The binder covers a surface made mostly of loops on its target, a DUF2141 domain-containing protein from Sphingomonadales. Phenylalanine, leucine and proline side chains lie there among several arginines.

Target sequence: MLRSFLNAAAALSTALLATQAASEDVIVMVSGVEGQKGDVACRLYNSPRNFPFGRGTAGEDRTKRAAGAAACVFRGLAPGNYALVVALLPEGQADITRDFLGRPRQPWGVSNNIRHVMRPPRFHEAAFTLEGGKSLSLTIALAK

The starting design is a 76-residue minibinder with three helices: MYEESYKLVDEFFEKQYKAYEKGNLAKEGIKALEKFIKDLKKLEVDEAEEIIDMILHWFSPWFDDHPELKEKLENV

Co-folded model of the target and the binder:
Amino acid sequence: MLRSFLNAAAALSTALLATQAASEDVIVMVSGVEGQKGDVACRLYNSPRNFPFGRGTAGEDRTKRAAGAAACVFRGLAPGNYALVVALLPEGQADITRDFLGRPRQPWGVSNNIRHVMRPPRFHEAAFTLEGGKSLSLTIALAK
Amino acid sequence: MYEESYKLVDEFFEKQYKAYEKGNLAKEGIKALEKFIKDLKKLEVDEAEEIIDMILHWFSPWFDDHPELKEKLENV
Repeated sequence: MLRSFLNAAAALSTALLATQAASEDVIVMVSGVEGQKGDVACRLYNSPRNFPFGRGTAGEDRTKRAAGAAACVFRGLAPGNYALVVALLPEGQADITRDFLGRPRQPWGVSNNIRHVMRPPRFHEAAFTLEGGKSLSLTIALAK
Repeated sequence: MYEESYKLVDEFFEKQYKAYEKGNLAKEGIKALEKFIKDLKKLEVDEAEEIIDMILHWFSPWFDDHPELKEKLENV
């Protein structure tokens, strides 16, 4: 009567260690630019460094606008804190353009729809948390 | 702490936009930056590097024309 009680506990422990390797998706919808032409360009940040228009993004996507379709999709993201910057860009324009004092010339917005009159939003204001096991869908309002 | 530092940021942005709209960046924009640097140093806040990076990036067209001002802000 000395058989096999130890193996079940070891298997349980191994299964628990494997549960947090999830990768999640963020699906981006836009509002506020109905009837306007252009591509929707999305930038995903995972730190405050150079947010909202600087280099060092965690991901980028760009789509031609289509009615009823997701504007951008980010797949396979690790859990963590992120912020989005979204702009409507004319065809053939690679990047947002800004005036001499850095104000964007195209419709744009950020996650949590934070908008200040004078200054850019901070990363902390635009941040959202991506948890393991939970993909997200966000709607971002674009305006000049 | 964030409130106090970002009040300085809001004041600086307002002064820069007003100076730009009036065509006075060469005088009033520089004066506003020098005051901002002095006031930010005095606060000795942990978020100063984040604020400086944001300002350098946001006003990069202006700082590209004024590398001496860019260096002054980078060394705060």

All structures and binding effects described here are computed, not measured in a laboratory. Each round mutates the best design so far, called the parent. Mutations are always in the binder, and target residues are identified as such.

Any binding penalty from V9W?

Prediction: Yes, a penalty. V9, on helix 1, only grazes target R119. With tryptophan there, the complex cannot be modelled reliably, so crowding by the large ring is only a guess. The starting design remains the parent.

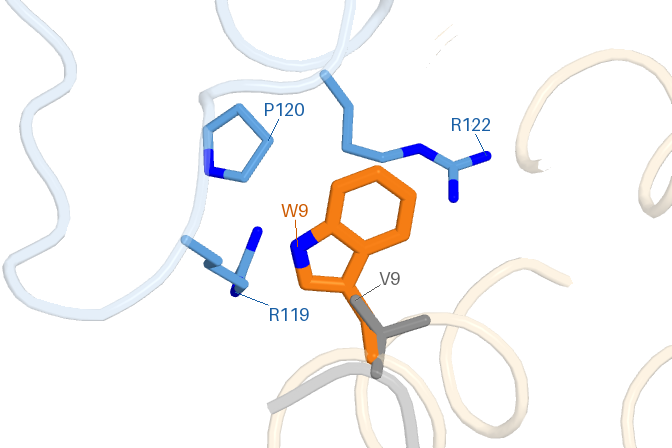
V9W beside target R119, P120 and R122, with the old side chain gray, the new one orange and target residues blue. Here and below, any dashes link polar atoms that lie close in one sampled model; a bond that most other predictions lack is treated as absent in the text.

Thinking about F13Y+D53E for the binder: worth it?

Prediction: Not for binding; little change is expected. On helix 1, Y13 keeps the contacts with target R119 and P120 but loses M118. On helix 3, E53 preserves the salt bridge to target R49. Both mutations largely conserve the chemistry, and neither is kept.

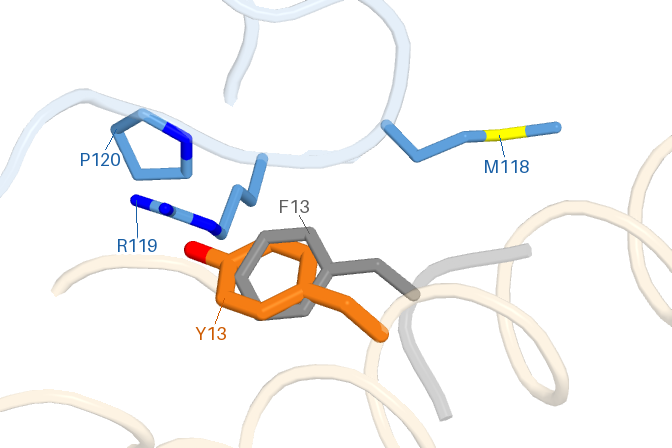
F13Y beside target M118, R119 and P120.

Judge the Y17F variant: does binding to the target drop?

Prediction: No, it holds about steady. The helix 1 ring still lies against target L101, R103 and M118. Removing its hydroxyl removes a hydrogen bond to the target's M118 backbone, which suggests that this bond is dispensable. The parent is unchanged.

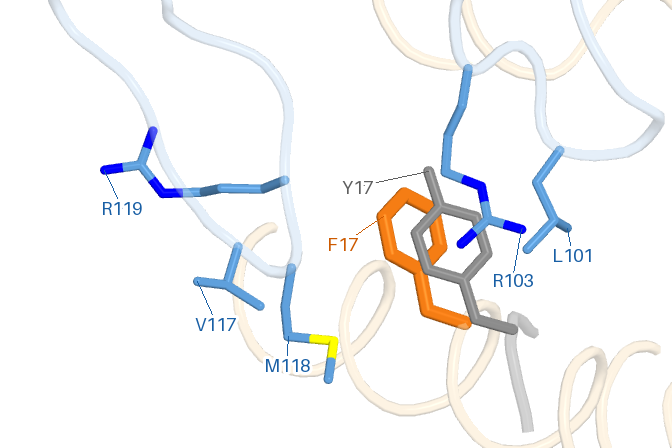
Y17F among target L101, R103 and M118.

Hypothetically, would H57N make this binder worse at binding the target or better?

Prediction: Better. At this helix 3 position, both residues make a backbone hydrogen bond to target R98, so the contacts do not explain the gain. H57N joins the parent.

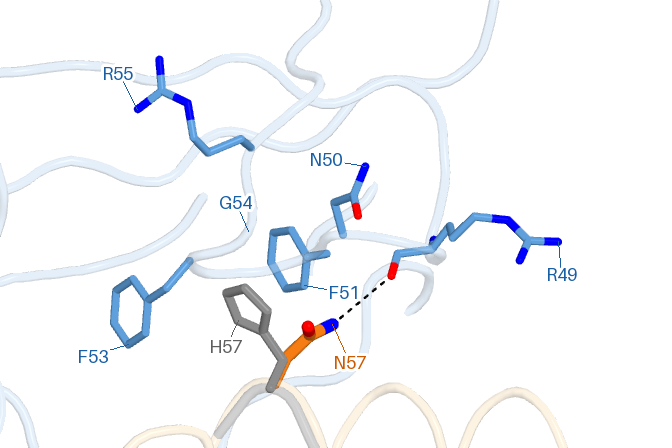
H57N near target R49, N50, F53 and G54.

Does Y20T+E21Y carry a binding penalty?

Prediction: Yes, a large one. In the parent's helix 1, Y20 rests on target F100 and L101, while E21 just brushes target R103. The variant has no dependable bound structure. Threonine may be too short to cover the hydrophobic pair, but neither mutation is tested alone. Both are dropped.

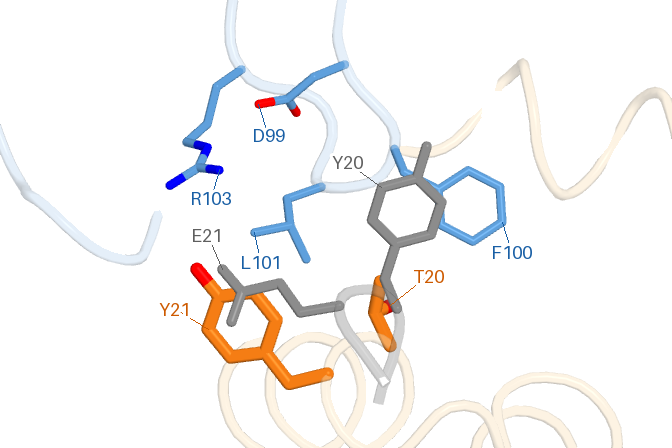
Y20T+E21Y near target F100, L101 and R103.

Is Y6Q+F13Q worth making?

Prediction: Probably not; binding is expected to fall. On helix 1, position 6 keeps target R122 but loses R119, and position 13 keeps target R119 but loses M118 and P120. Polar glutamine plausibly covers those last, nonpolar residues less well than phenylalanine. The parent stays.

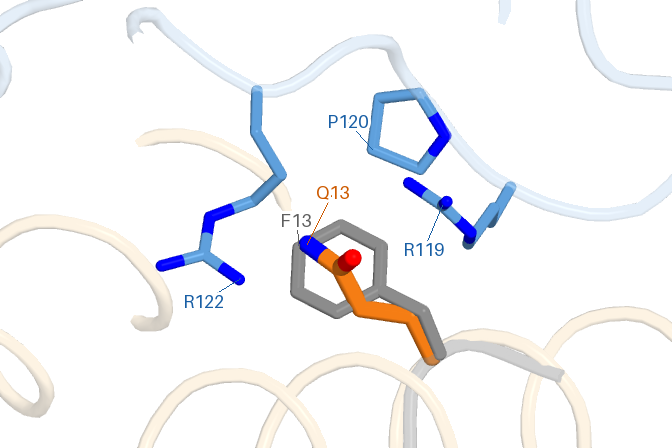
F13Q near target R119, P120 and R122, with the old binder laid onto the new pose.

Judge F59L: does binding drop?

Prediction: Yes, it drops. Leucine on helix 3 still touches target L101, but binder Y6 and V9 lose their packing against target R119, and binder Y17 loses its hydrogen bond to target M118. The smaller side chain may shift how this parent sits. F59 is retained.

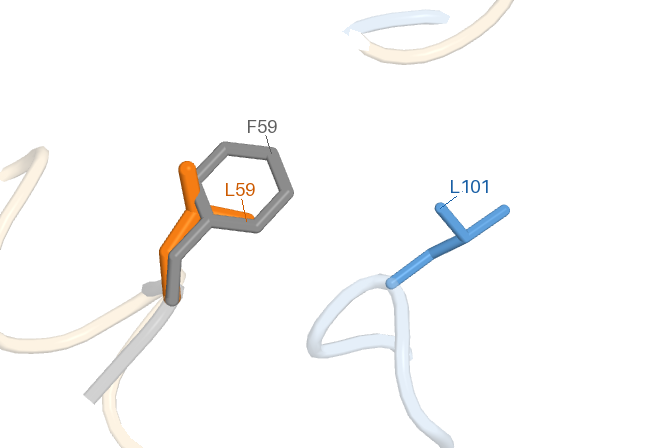
F59L beside target L101.

Would E50Y+F59I make binding worse or better?

Prediction: Worse. In the parent's helix 3, E50 skims target P48, R122, F123 and H124, and F59 meets target L101. The variant cannot be placed with confidence, leaving the cause unresolved. Neither mutation is kept.

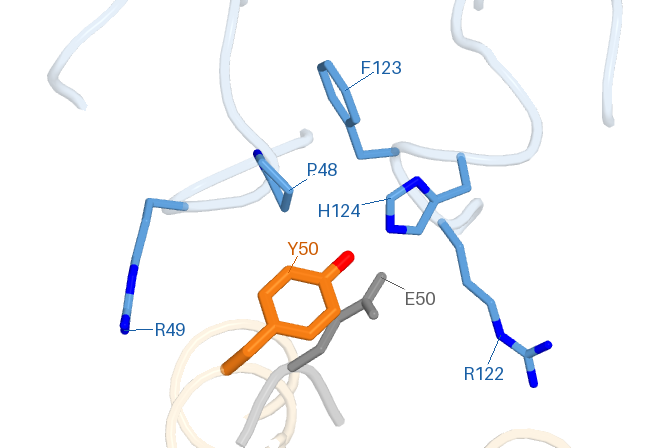
E50Y near target P48, R49, R122 and H124.

Any cost to binding from P61G?

Prediction: Yes, a cost. P61 sits against target F100, which glycine hardly reaches. Losing the proline ring probably removes useful nonpolar surface and may loosen this part of helix 3. P61 stays.

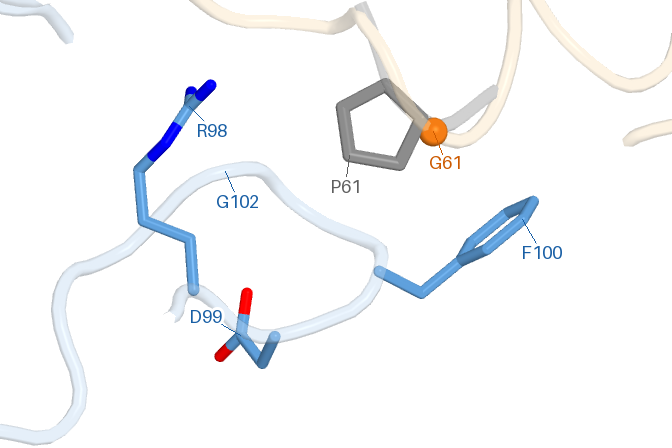
P61G near target R98, F100 and G102.

Thinking about Y20I+F59I: worth it?

Prediction: Probably not; binding is expected to fall sharply. In the parent, Y20 covers target F100 and L101 from helix 1, and F59 reaches the same leucine from helix 3. No reliable complex emerges for the variant. Two isoleucines may fill this space less well than two rings, and both are discarded.

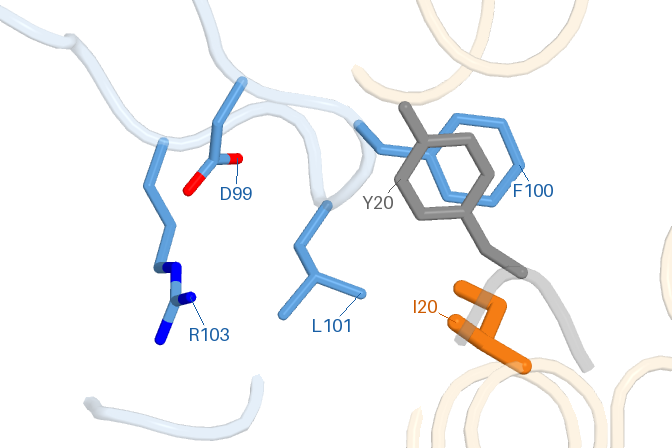
Y20I near target F100, L101 and R103.

Judge the Y6D+W62L variant: does binding fall?

Prediction: No, it climbs by a large margin. Y6 lies against target R119 and R122, whereas D6 forms salt bridges with both and a hydrogen bond to target H124, despite the like charge of target E125 nearby. On helix 3, L62 keeps the packing against target F100 but loses a backbone hydrogen bond to it. Binder Y2 also gains contact with target H124, and binder S5 bonds to target R122. Charge pairing is a plausible explanation, though the credit belongs to the mutations jointly. Both join the parent.

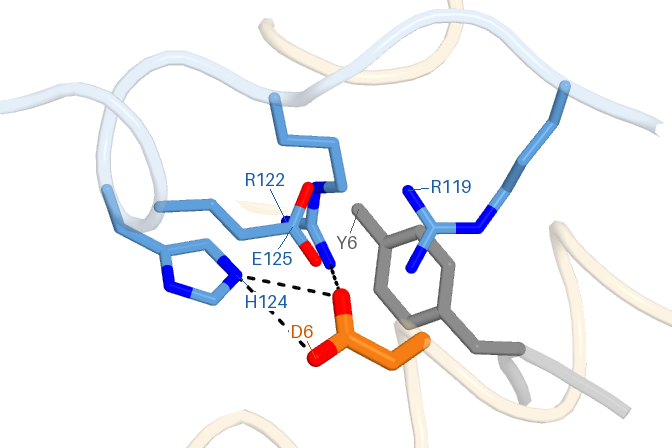
Y6D near target R119, R122, H124 and E125.

Hypothetically, would D65A make binding worse or better?

Prediction: Neither better nor worse. Neither residue at this helix 3 position makes a lasting target contact here, which may explain the indifference. The parent keeps D65.

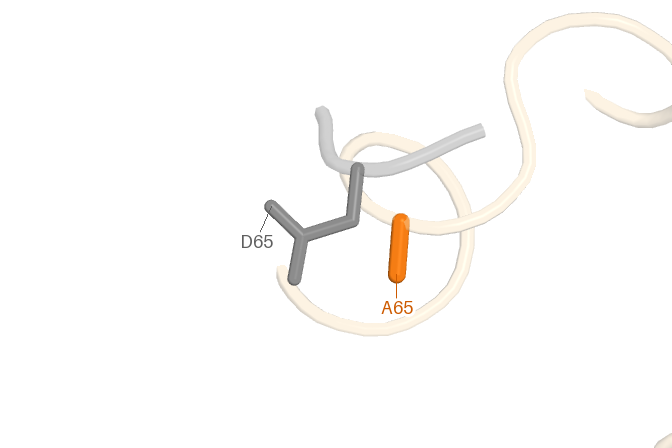
D65A, with no target residue close enough to be drawn.

Any binding penalty from Y17V+D65A?

Prediction: None to speak of, and no bonus either. V17 still touches target L101 and M118, but gives up tyrosine's contact with target R103 and its hydrogen bond to the L101 backbone. Position 65 still has no stable partner. A small nonpolar residue seems sufficient at 17, but the parent stays.

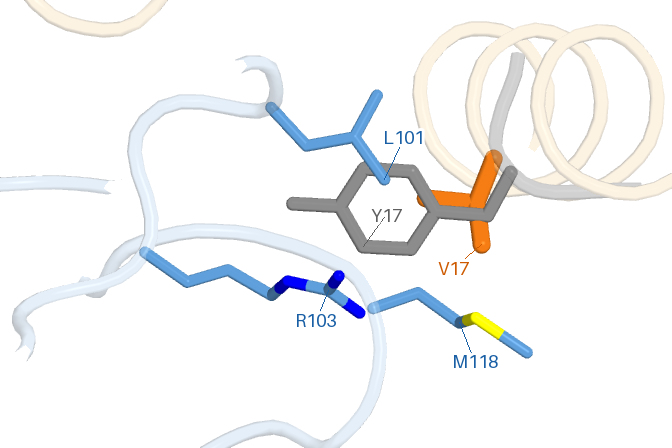
Y17V beside target L101, R103 and M118.

Is Y2E worth making?

Prediction: Probably not; a large loss of binding is expected. Near the binder's N-terminus, glutamate touches target H124 just as tyrosine does. Elsewhere, binder F13 loses target M118, while binder D53 trades a hydrogen bond to target N50 for a salt bridge to target R49. An aromatic ring may suit the histidine better than a flexible acid does. Y2 remains.

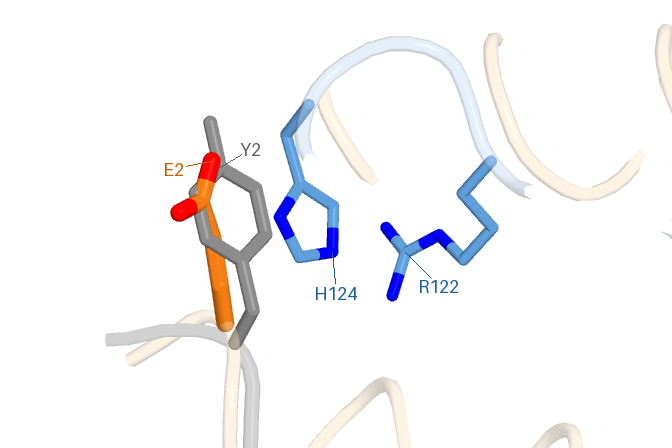
Y2E near target R122 and H124.

Judge V9Y: does binding to the target drop?

Prediction: Yes, it drops. V9 contacts only target R119, and Y9 adds P120 and R122, but binder F13 loses target M118. As with tryptophan, a bulky ring here may disturb the seating of helix 1. V9 stays.

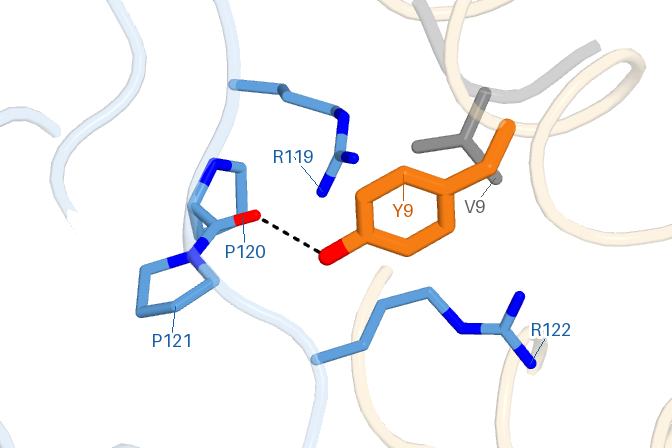
V9Y beside target R119, P120, P121 and R122.

Would F13L+L62V make binding worse or better?

Prediction: Much worse. L13 keeps target R119 but loses M118 and P120, as glutamine does, while V62 still meets target F100. The missing ring at 13 is a likely contributor, though the two effects cannot be separated. Neither mutation is kept.

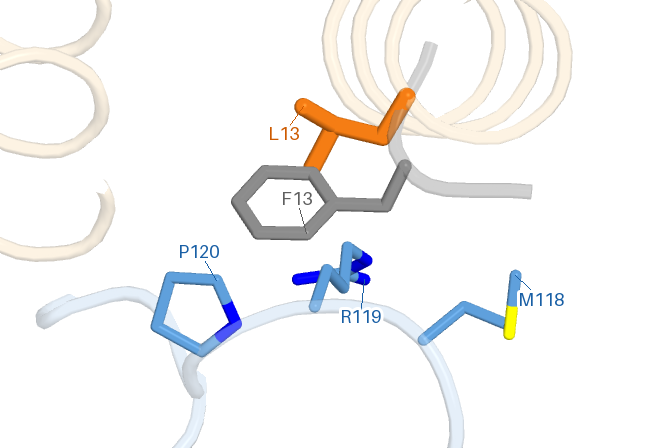
F13L beside target M118, R119 and P120.

Any binding penalty from Y17V+F59L?

Prediction: None; it's a bonus. Both smaller side chains still touch target L101, although position 17 loses its other contacts. Binder E49 and D53 gain salt bridges to target R49, and binder W58 gains target P52, perhaps because helix 3 settles differently. F59L alone hurts an earlier parent, so its effect appears to depend on its surroundings. Both mutations join the parent.

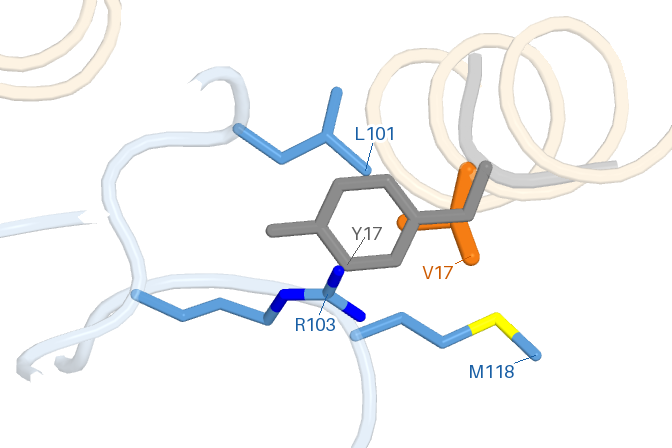
Y17V near target L101, R103 and M118.

Thinking about Q16L for the binder: worth it?

Prediction: Probably, yes; a gain in binding is expected. Neither residue at this helix 1 position keeps in contact with the target. However, binder P61 gains target G102 and binder L62 gains a backbone hydrogen bond with target F100, while binder E47 loses a salt bridge to target R122. Leucine may act indirectly by steadying the helices. Q16L joins the parent.

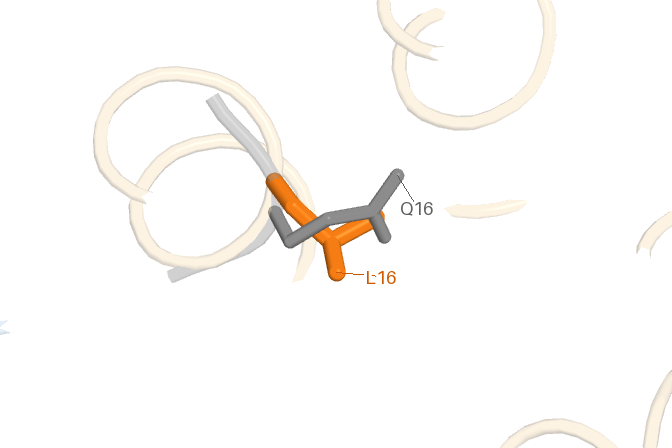
Q16L, with no target residue close enough to be drawn.

Judge the S5H+E47R variant: does binding drop?

Prediction: Yes, it drops. On helix 1, H5 loses serine's hydrogen bond to target R122. Position 47, in a loop, only grazes that arginine before and after, but now carries a like charge. Either change could be responsible, and neither is kept.

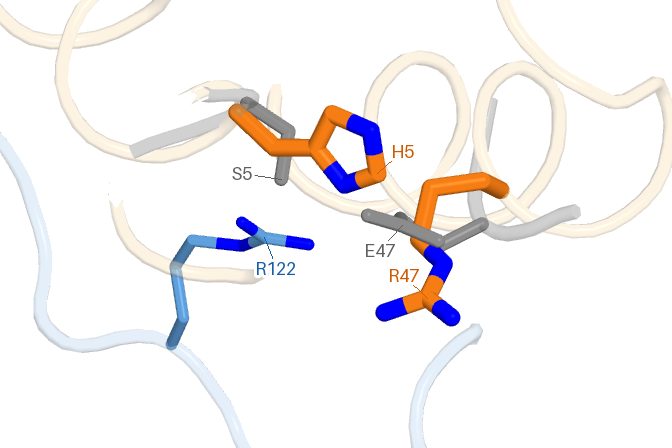
S5H+E47R near target R122.

The best design overall carries Y6D+Q16L+Y17V+H57N+F59L+W62L and is predicted to bind far better than the start, with a confidently modelled interface.

Final sequence: MYEESDKLVDEFFEKLVKAYEKGNLAKEGIKALEKFIKDLKKLEVDEAEEIIDMILNWLSPLFDDHPELKEKLENV

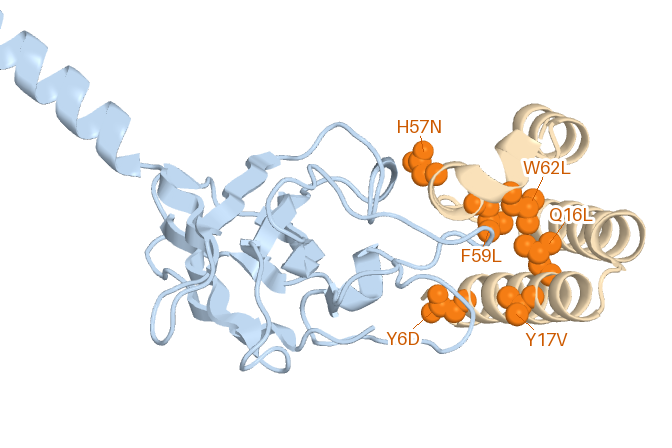
The final complex, with the target pale blue, the binder pale orange and side chains that differ from the start as orange spheres.

The predictions favor a nonpolar center with a polar, largely acidic rim. Binder W58, never mutated here, nestles among target P52, F53, P104, W108 and P120. Binder Y20 covers target F100 and L101, supported by P61 and the aliphatic V17, L59 and L62. Aromatic rings also appear preferred at binder position 13, over target M118 to P120, and at position 2, against target H124.

At the rim, the favored design sets D6, D10 and E50 against target R119 and R122, and E49 and D53 against target R49, with binder S5 hydrogen-bonding to target R122. Asparagine at binder position 57 and leucine at 16 each improve predicted binding, for less clear reasons. The predictions argue against bulky rings at 9, glutamate at 2 and glycine at 61. On the evidence of paired mutations, they also caution against removing the rings at 13 and 20, and against combining histidine at 5 with arginine at 47.